# A nanobody interface on a marine DUF5666 protein

The target is a DUF5666 domain-containing protein from a marine sediment metagenome, possibly just one domain of it: MGAIRKSVTKSITAENVFTDLIQVDKGDTGSISVSGTFVATVTLQRRLDGANWRDIESYTAQTEKDFEVGEGSEIRLGVKTGDYTSGTVEARLGI

The starting binder is a nanobody (VHH): QVQLVESGGGLVQSGDSLRLSCTASGRTSSIFGIGWYRQAPGKRRELVADIIRSGSTEYADSVKGRFTISRDNTKDTVYLQMNSLKPEDTAVYYCNAAITGSLIDYWGKGTQVTVSS

Backbone model:
Amino acid sequence: MGAIRKSVTKSITAENVFTDLIQVDKGDTGSISVSGTFVATVTLQRRLDGANWRDIESYTAQTEKDFEVGEGSEIRLGVKTGDYTSGTVEARLGI
Amino acid sequence: QVQLVESGGGLVQSGDSLRLSCTASGRTSSIFGIGWYRQAPGKRRELVADIIRSGSTEYADSVKGRFTISRDNTKDTVYLQMNSLKPEDTAVYYCNAAITGSLIDYWGKGTQVTVSS
């Protein structure tokens, strides 16, 4: 863990809403937090080419987990079009 | 660990077809998705096509309607059928495996596709 920490957060009450992207580098470790009272599918996305988001994993309930980064990329966490039903998702990515 | 081996690249003419294969071995049960990226000289690596465990697929706009990604679950093999090839498709094509619950990827060594006019 470096001396500088970064995080992005979003309170989500609609579909097609994501955190701001965060740049991650090989060797970084970080965390994902999905909390709040909601009915939604929350998806972690990554892009390796600066353009095309790729779904990595999805969560339908409150989730706290850590991850390791194997390659420099951009990531975001949010609710895709069609994946929101109700409530408020509190989404956070930190490294 | 996961290993990926690409095959099927080569030299073809504009308008031709090629089929690339990517065979995975090792801890293949951990794979969430397999995708094809390509990189032409002097350009950034770009996603071409992706297929995830559910069977859902995505394609770059530049290849939609011409390329088809598919999977043979019995062989841990993903195919990229490339039709109506253009000189602009010339690149090294890399297979990539994304691992469930992780931002750790595995890459093949790449296979050259060259499309002459």
């Amino acid at each position: 863990m470096g001396a500088i920490r970064k995080s992005v957060t979003k309170s989500i009450t609609a579909e097609n809403v994501f955190t701001d992207l965060i740049q991650v580098d090989k060797g970084d470790t970080g965390s994902i937090s999905v909390s709040g009272t909601f009915v939604a599918t929350v998806t972690l996305q990554r892009r390796l080419d600066g353009a095309n988001w790729r779904d990595i994993e999805s969560y339908t309930a409150q989730t706290e987990k850590d991850f390791e980064v194997g390659e420099g990329s951009e990531i975001r966490l949010g609710v895709k079009t069609g994946d929101y039903t109700s409530g408020t998702v509190e989404a956070r990515l930190g490294i | 660990q996961v290993q990926l081996v690409e095959s099927g690249g080569g030299l073809v003419q504009s308008g031709d077809s090629l089929r690339l294969s990517c065979t995975a071995s090792g801890r293949t049960s951990s794979i969430f998705g397999i995708g094809w990226y390509r990189q032409a000289p002097g350009k950034r690596r770009e996603l071409v096509a992706d297929i995830i465990r559910s069977g859902s697929t995505e394609y770059a706009d530049s290849v939609k309607g011409r390329f088809t990604i598919s999977r043979d679950n019995t062989k841990d093999t993903v195919y990229l059928q490339m039709n109506s090839l253009k000189p602009e498709d010339t690149a090294v094509y890399y297979c990539n495996a994304a691992i469930t619950g992780s931002l750790i990827d595995y890459w093949g060594k790449g296979t050259q596709v060259t499309v002459s006019s």

Residues are numbered sequentially along each chain, not by an antibody scheme, and every mutation is in the binder. The structures and binding effects, however plausible, are predicted rather than measured.

The site spans the target's strands and loops from L44 to E57 and from K65 to E71. The binder's D50 and D105 form salt bridges with target R54 and R46 respectively. Its L103 rests against target I56, F67, V69 and I75, while framework residues Y37 and W107 cover target L48. This design is the current lead at the outset.

## CDR3 and CDR1 along the strands

Swapping in A98G, G101R and I104L is predicted to weaken binding. In the lead, A98 grazes target R46, R54 and I56, G101 grazes target E57 and K65, and I104 lies against target E68. The mutant cannot be placed reliably on the target, so its contacts offer no explanation.

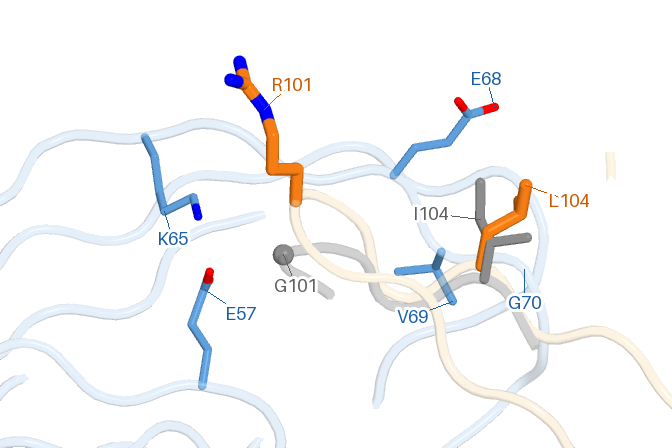
G101R and I104L near target E57, K65 and E68, with old side chains gray, new ones orange and target residues blue. These views use one predicted model apiece and draw its polar contacts as dashes; the text goes by what most predictions agree on, which may be fewer bonds.

G35L with L103V leaves a weaker binder in the prediction, again without a dependable pose. G35 in CDR1 only brushes target R54, but L103 combines hydrophobic packing with backbone hydrogen bonds to target E68 and G70. Valine may be too short for that patch, or leucine too bulky at 35.

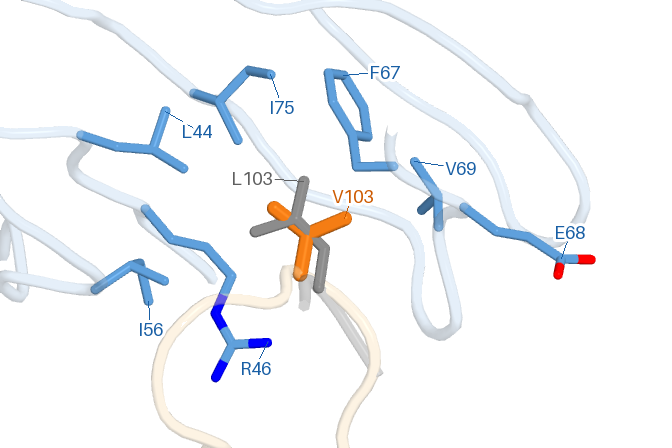
L103V beside target I56, F67, V69 and I75.

Against the current lead, F32Y with G101L likely loses on binding. F32 in CDR1 lies on target D55 and I56. The mutations add a hydroxyl to that ring and bulk to a flexible CDR3 position, but the modelled complex is too uncertain to show which matters.

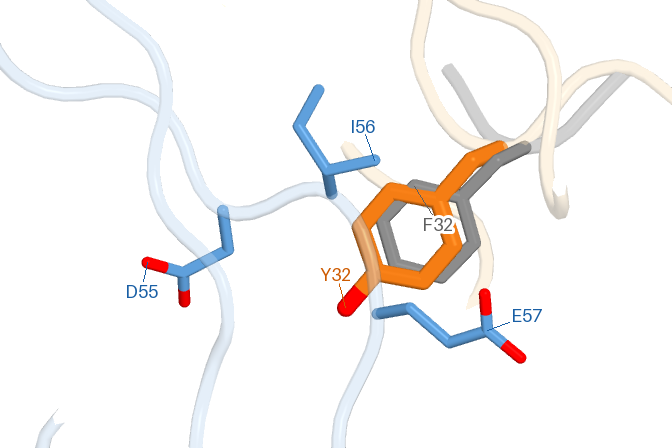
F32Y beside target D55, I56 and E57.

Introducing T100V, L103F and D105T is expected to weaken binding. T100 hardly reaches target E57, whereas the other two mutations alter substantial contacts. Phenylalanine may fit poorly in the leucine's place, and threonine cannot keep the salt bridge to target R46. No clear binding mode emerges.

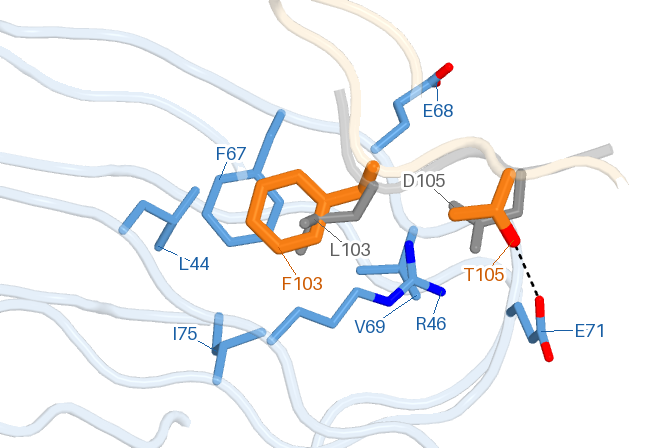
L103F and D105T near target L44, R46, F67 and E71.

G35L, G101D and D105T also give a weaker predicted binder, with its placement unresolved. The acid that pairs with target R46 is again removed, and a new one appears near target E57 and K65, where it could meet either charge.

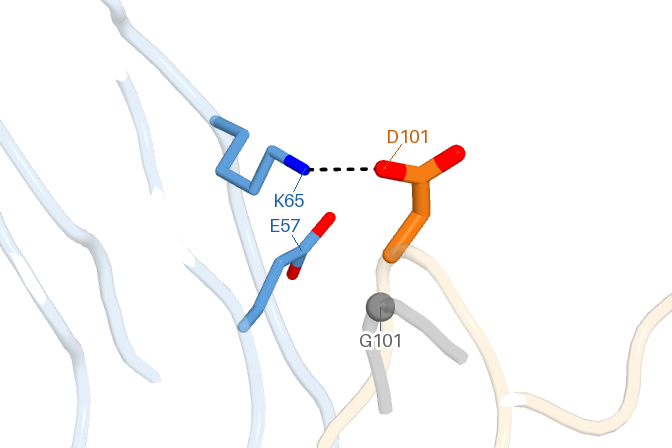
G101D near target E57 and K65.

Compared with the lead, I31L, I34M and L103I likely lose on binding. In CDR1, I31 has no lasting target contact and I34 only skims target R54. No trustworthy pose results. Even leucine's isomer may fit poorly at 103, although the accompanying mutations leave that open.

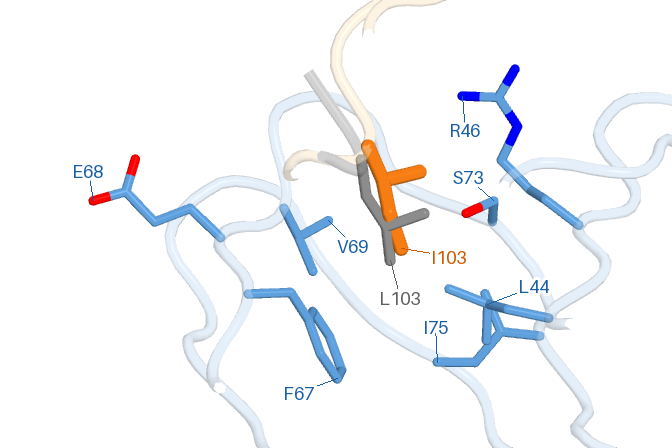
L103I among target L44, F67, V69 and I75.

## CDR2 and the surface around target R54

Swapping in I52Q and E58F is predicted to strengthen binding, and this mutant becomes the current lead. Neither original CDR2 residue holds a steady contact. Now Q52 hydrogen-bonds to target D55 and F58 packs against target N52. Together they apparently outweigh the loss of a backbone hydrogen bond between the binder's L103 and target R46.

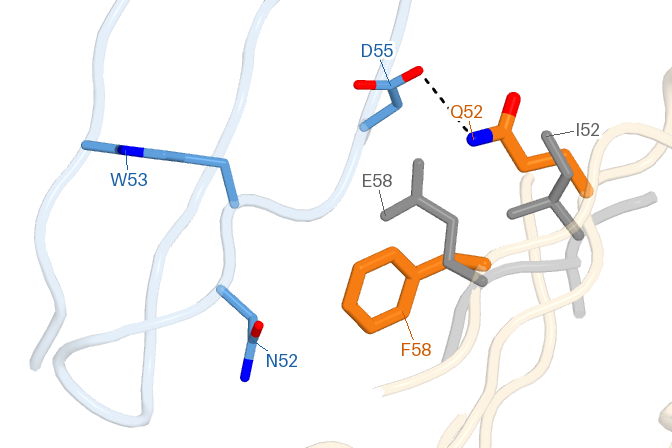
I52Q and E58F beside target N52, W53 and D55.

F58S, N96W and D105E leave a far weaker binder in the prediction, with no settled pose. Serine gives up the ring on target N52, and tryptophan replaces a small CDR3 amide that hydrogen-bonds to target R54, possibly crowding it. Glutamate at least retains the charge that pairs with target R46.

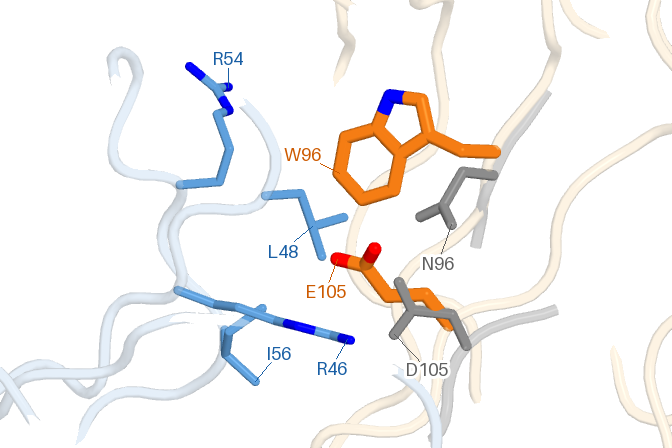
N96W and D105E near target R46, L48, R54 and I56.

Against the current lead, F32Y, D50G and S102Y likely lose on binding. G50 gives up both packing and a salt bridge with target R54. Y32 stays on target I56 and E57 but leaves D55, and Y102 only grazes the target around E68. The binder's R45 also loses its salt bridge to target E71. The bulkier rings seem to offer little in return.

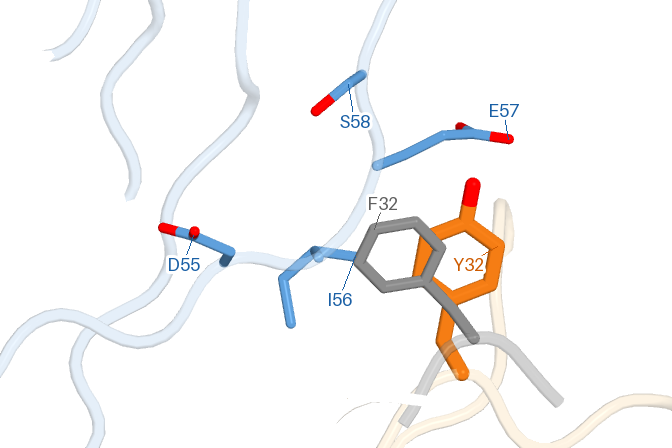
F32Y beside target D55, I56, E57 and S58.

Introducing G33N, A98F and D105E is expected to strengthen binding, and all three enter the lead. N33 in CDR1 hydrogen-bonds to target R54 and the backbone of D55. Where alanine barely reached, F98 packs against target R46, R54 and I56, plausibly because an aromatic ring suits both arginine and aliphatic surfaces. E105 keeps the bridge to target R46 and packs on target E71 despite their like charges. The binder's R45 and D50 lose their salt bridges, so these appear dispensable here.

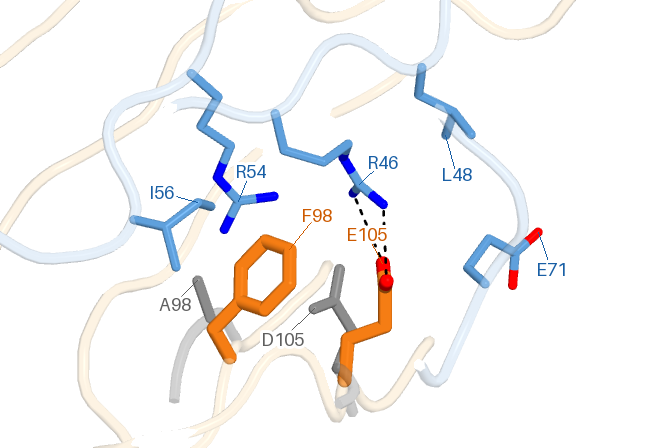
A98F and D105E near target R46, R54, I56 and E71.

## The loops facing target E57 and E68

G101K with S102R leaves a weaker predicted binder. K101 merely brushes target K65 and D66, while R102 gains a salt bridge to target E68 that serine could not make. The contacts do not explain the loss, though an exposed salt bridge often contributes little.

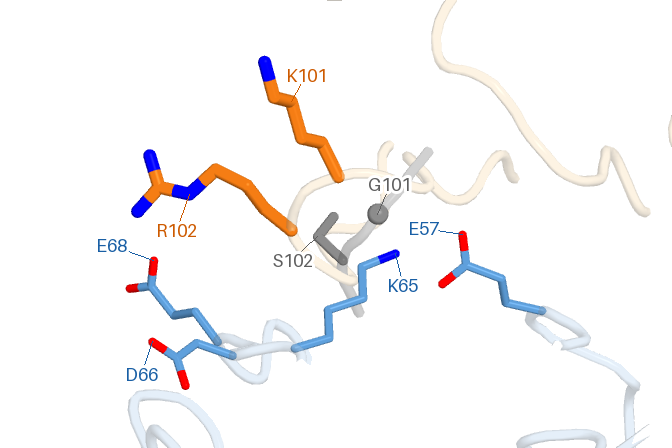
G101K and S102R near target E57, K65, D66 and E68.

Relative to the lead, F32V, I34W and F58Q likely lose on binding. V32 scarcely reaches target I56 and E57, and W34 engages target R54 no more than isoleucine did. Q58 trades packing on target N52 for a hydrogen bond to the backbone of target W53. Reduced packing may account for the decline.

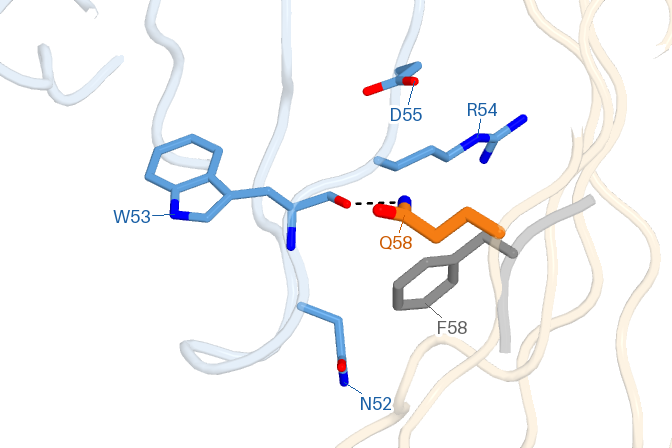
F58Q beside target N52, W53, R54 and D55.

Swapping in F32K, G101K and S102R is predicted to strengthen binding, making this the current lead. K32 packs against target E57 and forms a salt bridge with it, while K101 and R102 make only glancing contacts. Those two mutations lost on their own from the same parent, so F32K makes the difference in this combination. Lysine probably suits the position by offering both reach and a complementary charge.

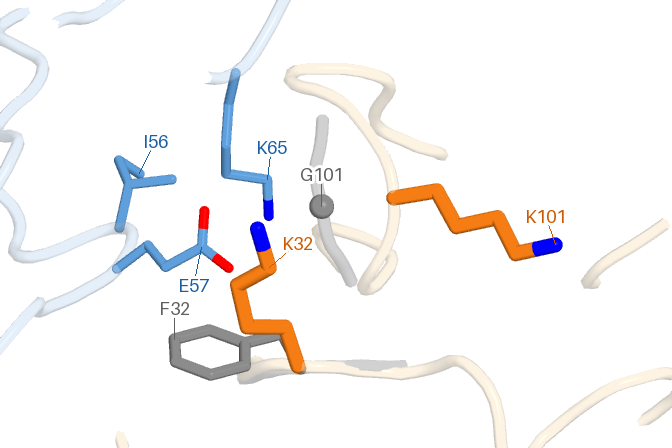
F32K and G101K near target I56, E57 and K65.

## The CDR loops and their flanking positions

T57I with I99S leaves a far weaker binder in the prediction. Neither position, in CDR2 and CDR3 respectively, contacts the target steadily before or after. Yet the binder's N33, L103 and I104 lose contacts with target R54, I56 and E68 respectively, and a restored bridge from D50 to target R54 does not compensate. A shift in loop shape is a plausible cause.

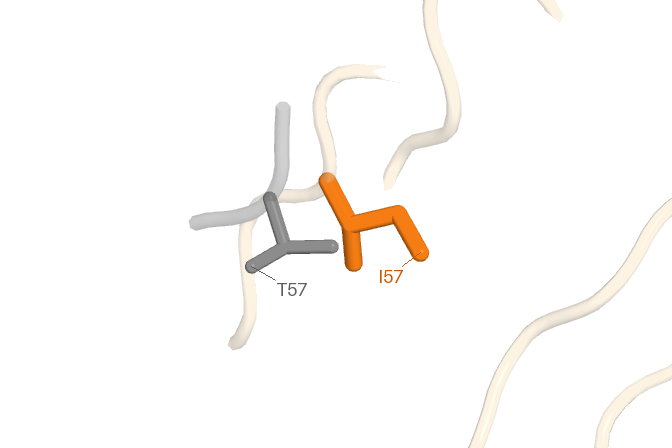
T57I, with no target residue close enough to be drawn.

Against the current lead, N33G, Q52R and F98V likely lose heavily on binding, and no credible pose remains. Glycine removes the side chain that hydrogen-bonds to the target, and valine shrinks the ring spanning target R46, R54 and I56. Arginine replaces the amide bonded to target D55's backbone. Any of these could contribute.

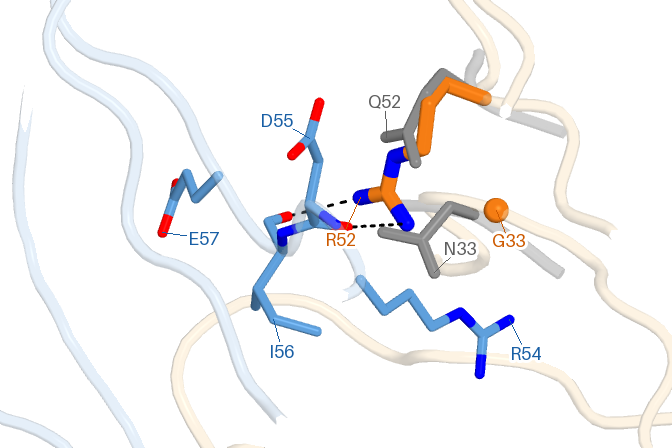
N33G and Q52R near target R54, D55, I56 and E57.

Introducing G35D and R102Y is expected to weaken binding greatly. G35 lightly contacts target R54, and R102 skims target D66, F67 and E68. An acid near R54 might seem attractive, but the mutant has no reliable placement. As with leucine earlier, position 35 may lack room for a side chain.

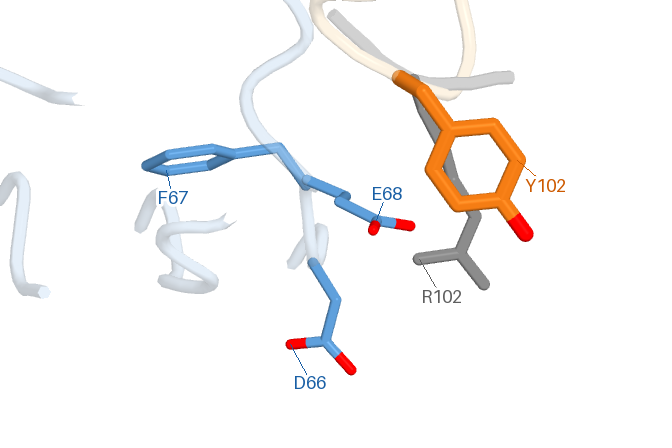
R102Y near target D66, F67 and E68.

T28I, I99S and T100R leave a weaker predicted binder. Positions 28 and 99 stay off the target, and R100, like threonine, only grazes target E57 and K65. The binder's R45 and D50 regain salt bridges, so the contacts do not account for the result.

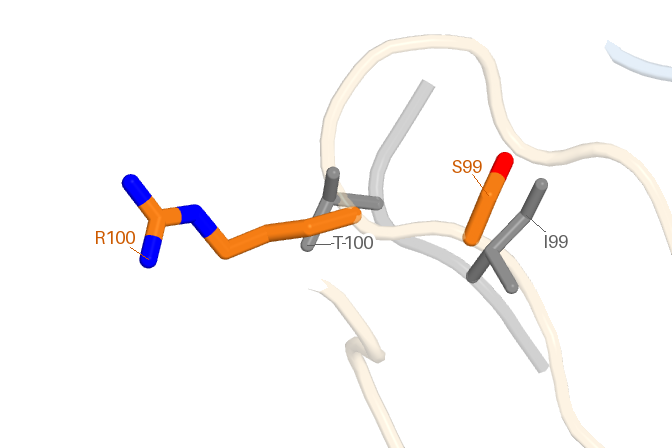
I99S and T100R, with no target residue close enough to be drawn.

Compared with the lead, R53K, I99S and T100R likely lose by a wide margin on binding. Positions 53 and 99 have no steady contact. R100 gains a backbone hydrogen bond to target K65, but the binder's I104 comes off target E68. Every mutant carrying I99S loses, hinting that isoleucine supports CDR3, though it is never changed alone.

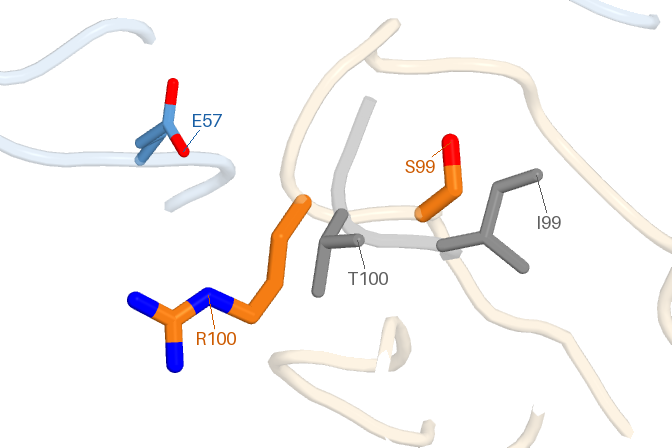
I99S and T100R near target E57.

## The assembled interface

The best design carries F32K, G33N, I52Q, E58F, A98F, G101K, S102R and D105E: QVQLVESGGGLVQSGDSLRLSCTASGRTSSIKNIGWYRQAPGKRRELVADIQRSGSTFYADSVKGRFTISRDNTKDTVYLQMNSLKPEDTAVYYCNAFITKRLIEYWGKGTQVTVSS

It is predicted to bind far better than the start, with a confidently modelled interface.

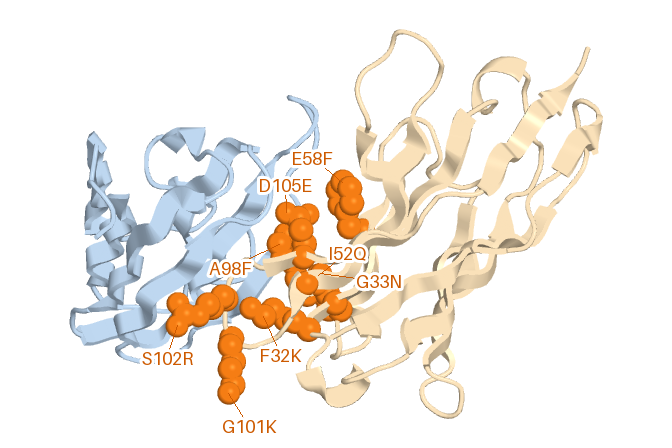
The whole final complex, with the target pale blue, the binder pale orange and side chains that differ from the start as orange spheres.

The predictions favor surrounding target R54 with aromatic and polar binder residues: F98 and Y37 for packing, and N33 and N96 for hydrogen bonds. They also favor an amide at binder position 52 for target D55 and a ring at 58 for target N52, although these arrived together. The clearest single preference is lysine at 32, facing target E57.

The favored design keeps L103 against target L44, I56 and F67, I104 on target E68, and an acid at 105 for target R46. Its framework covers target L48 and D49. K101 and R102 come along without evidence that they help.

The predictions discourage replacing the binder's G35, I99 or L103, putting bulk at 96, or removing the charge at 105, though each warning rests on combined mutations. They favor close packing and well-placed polar groups over simply accumulating salt bridges.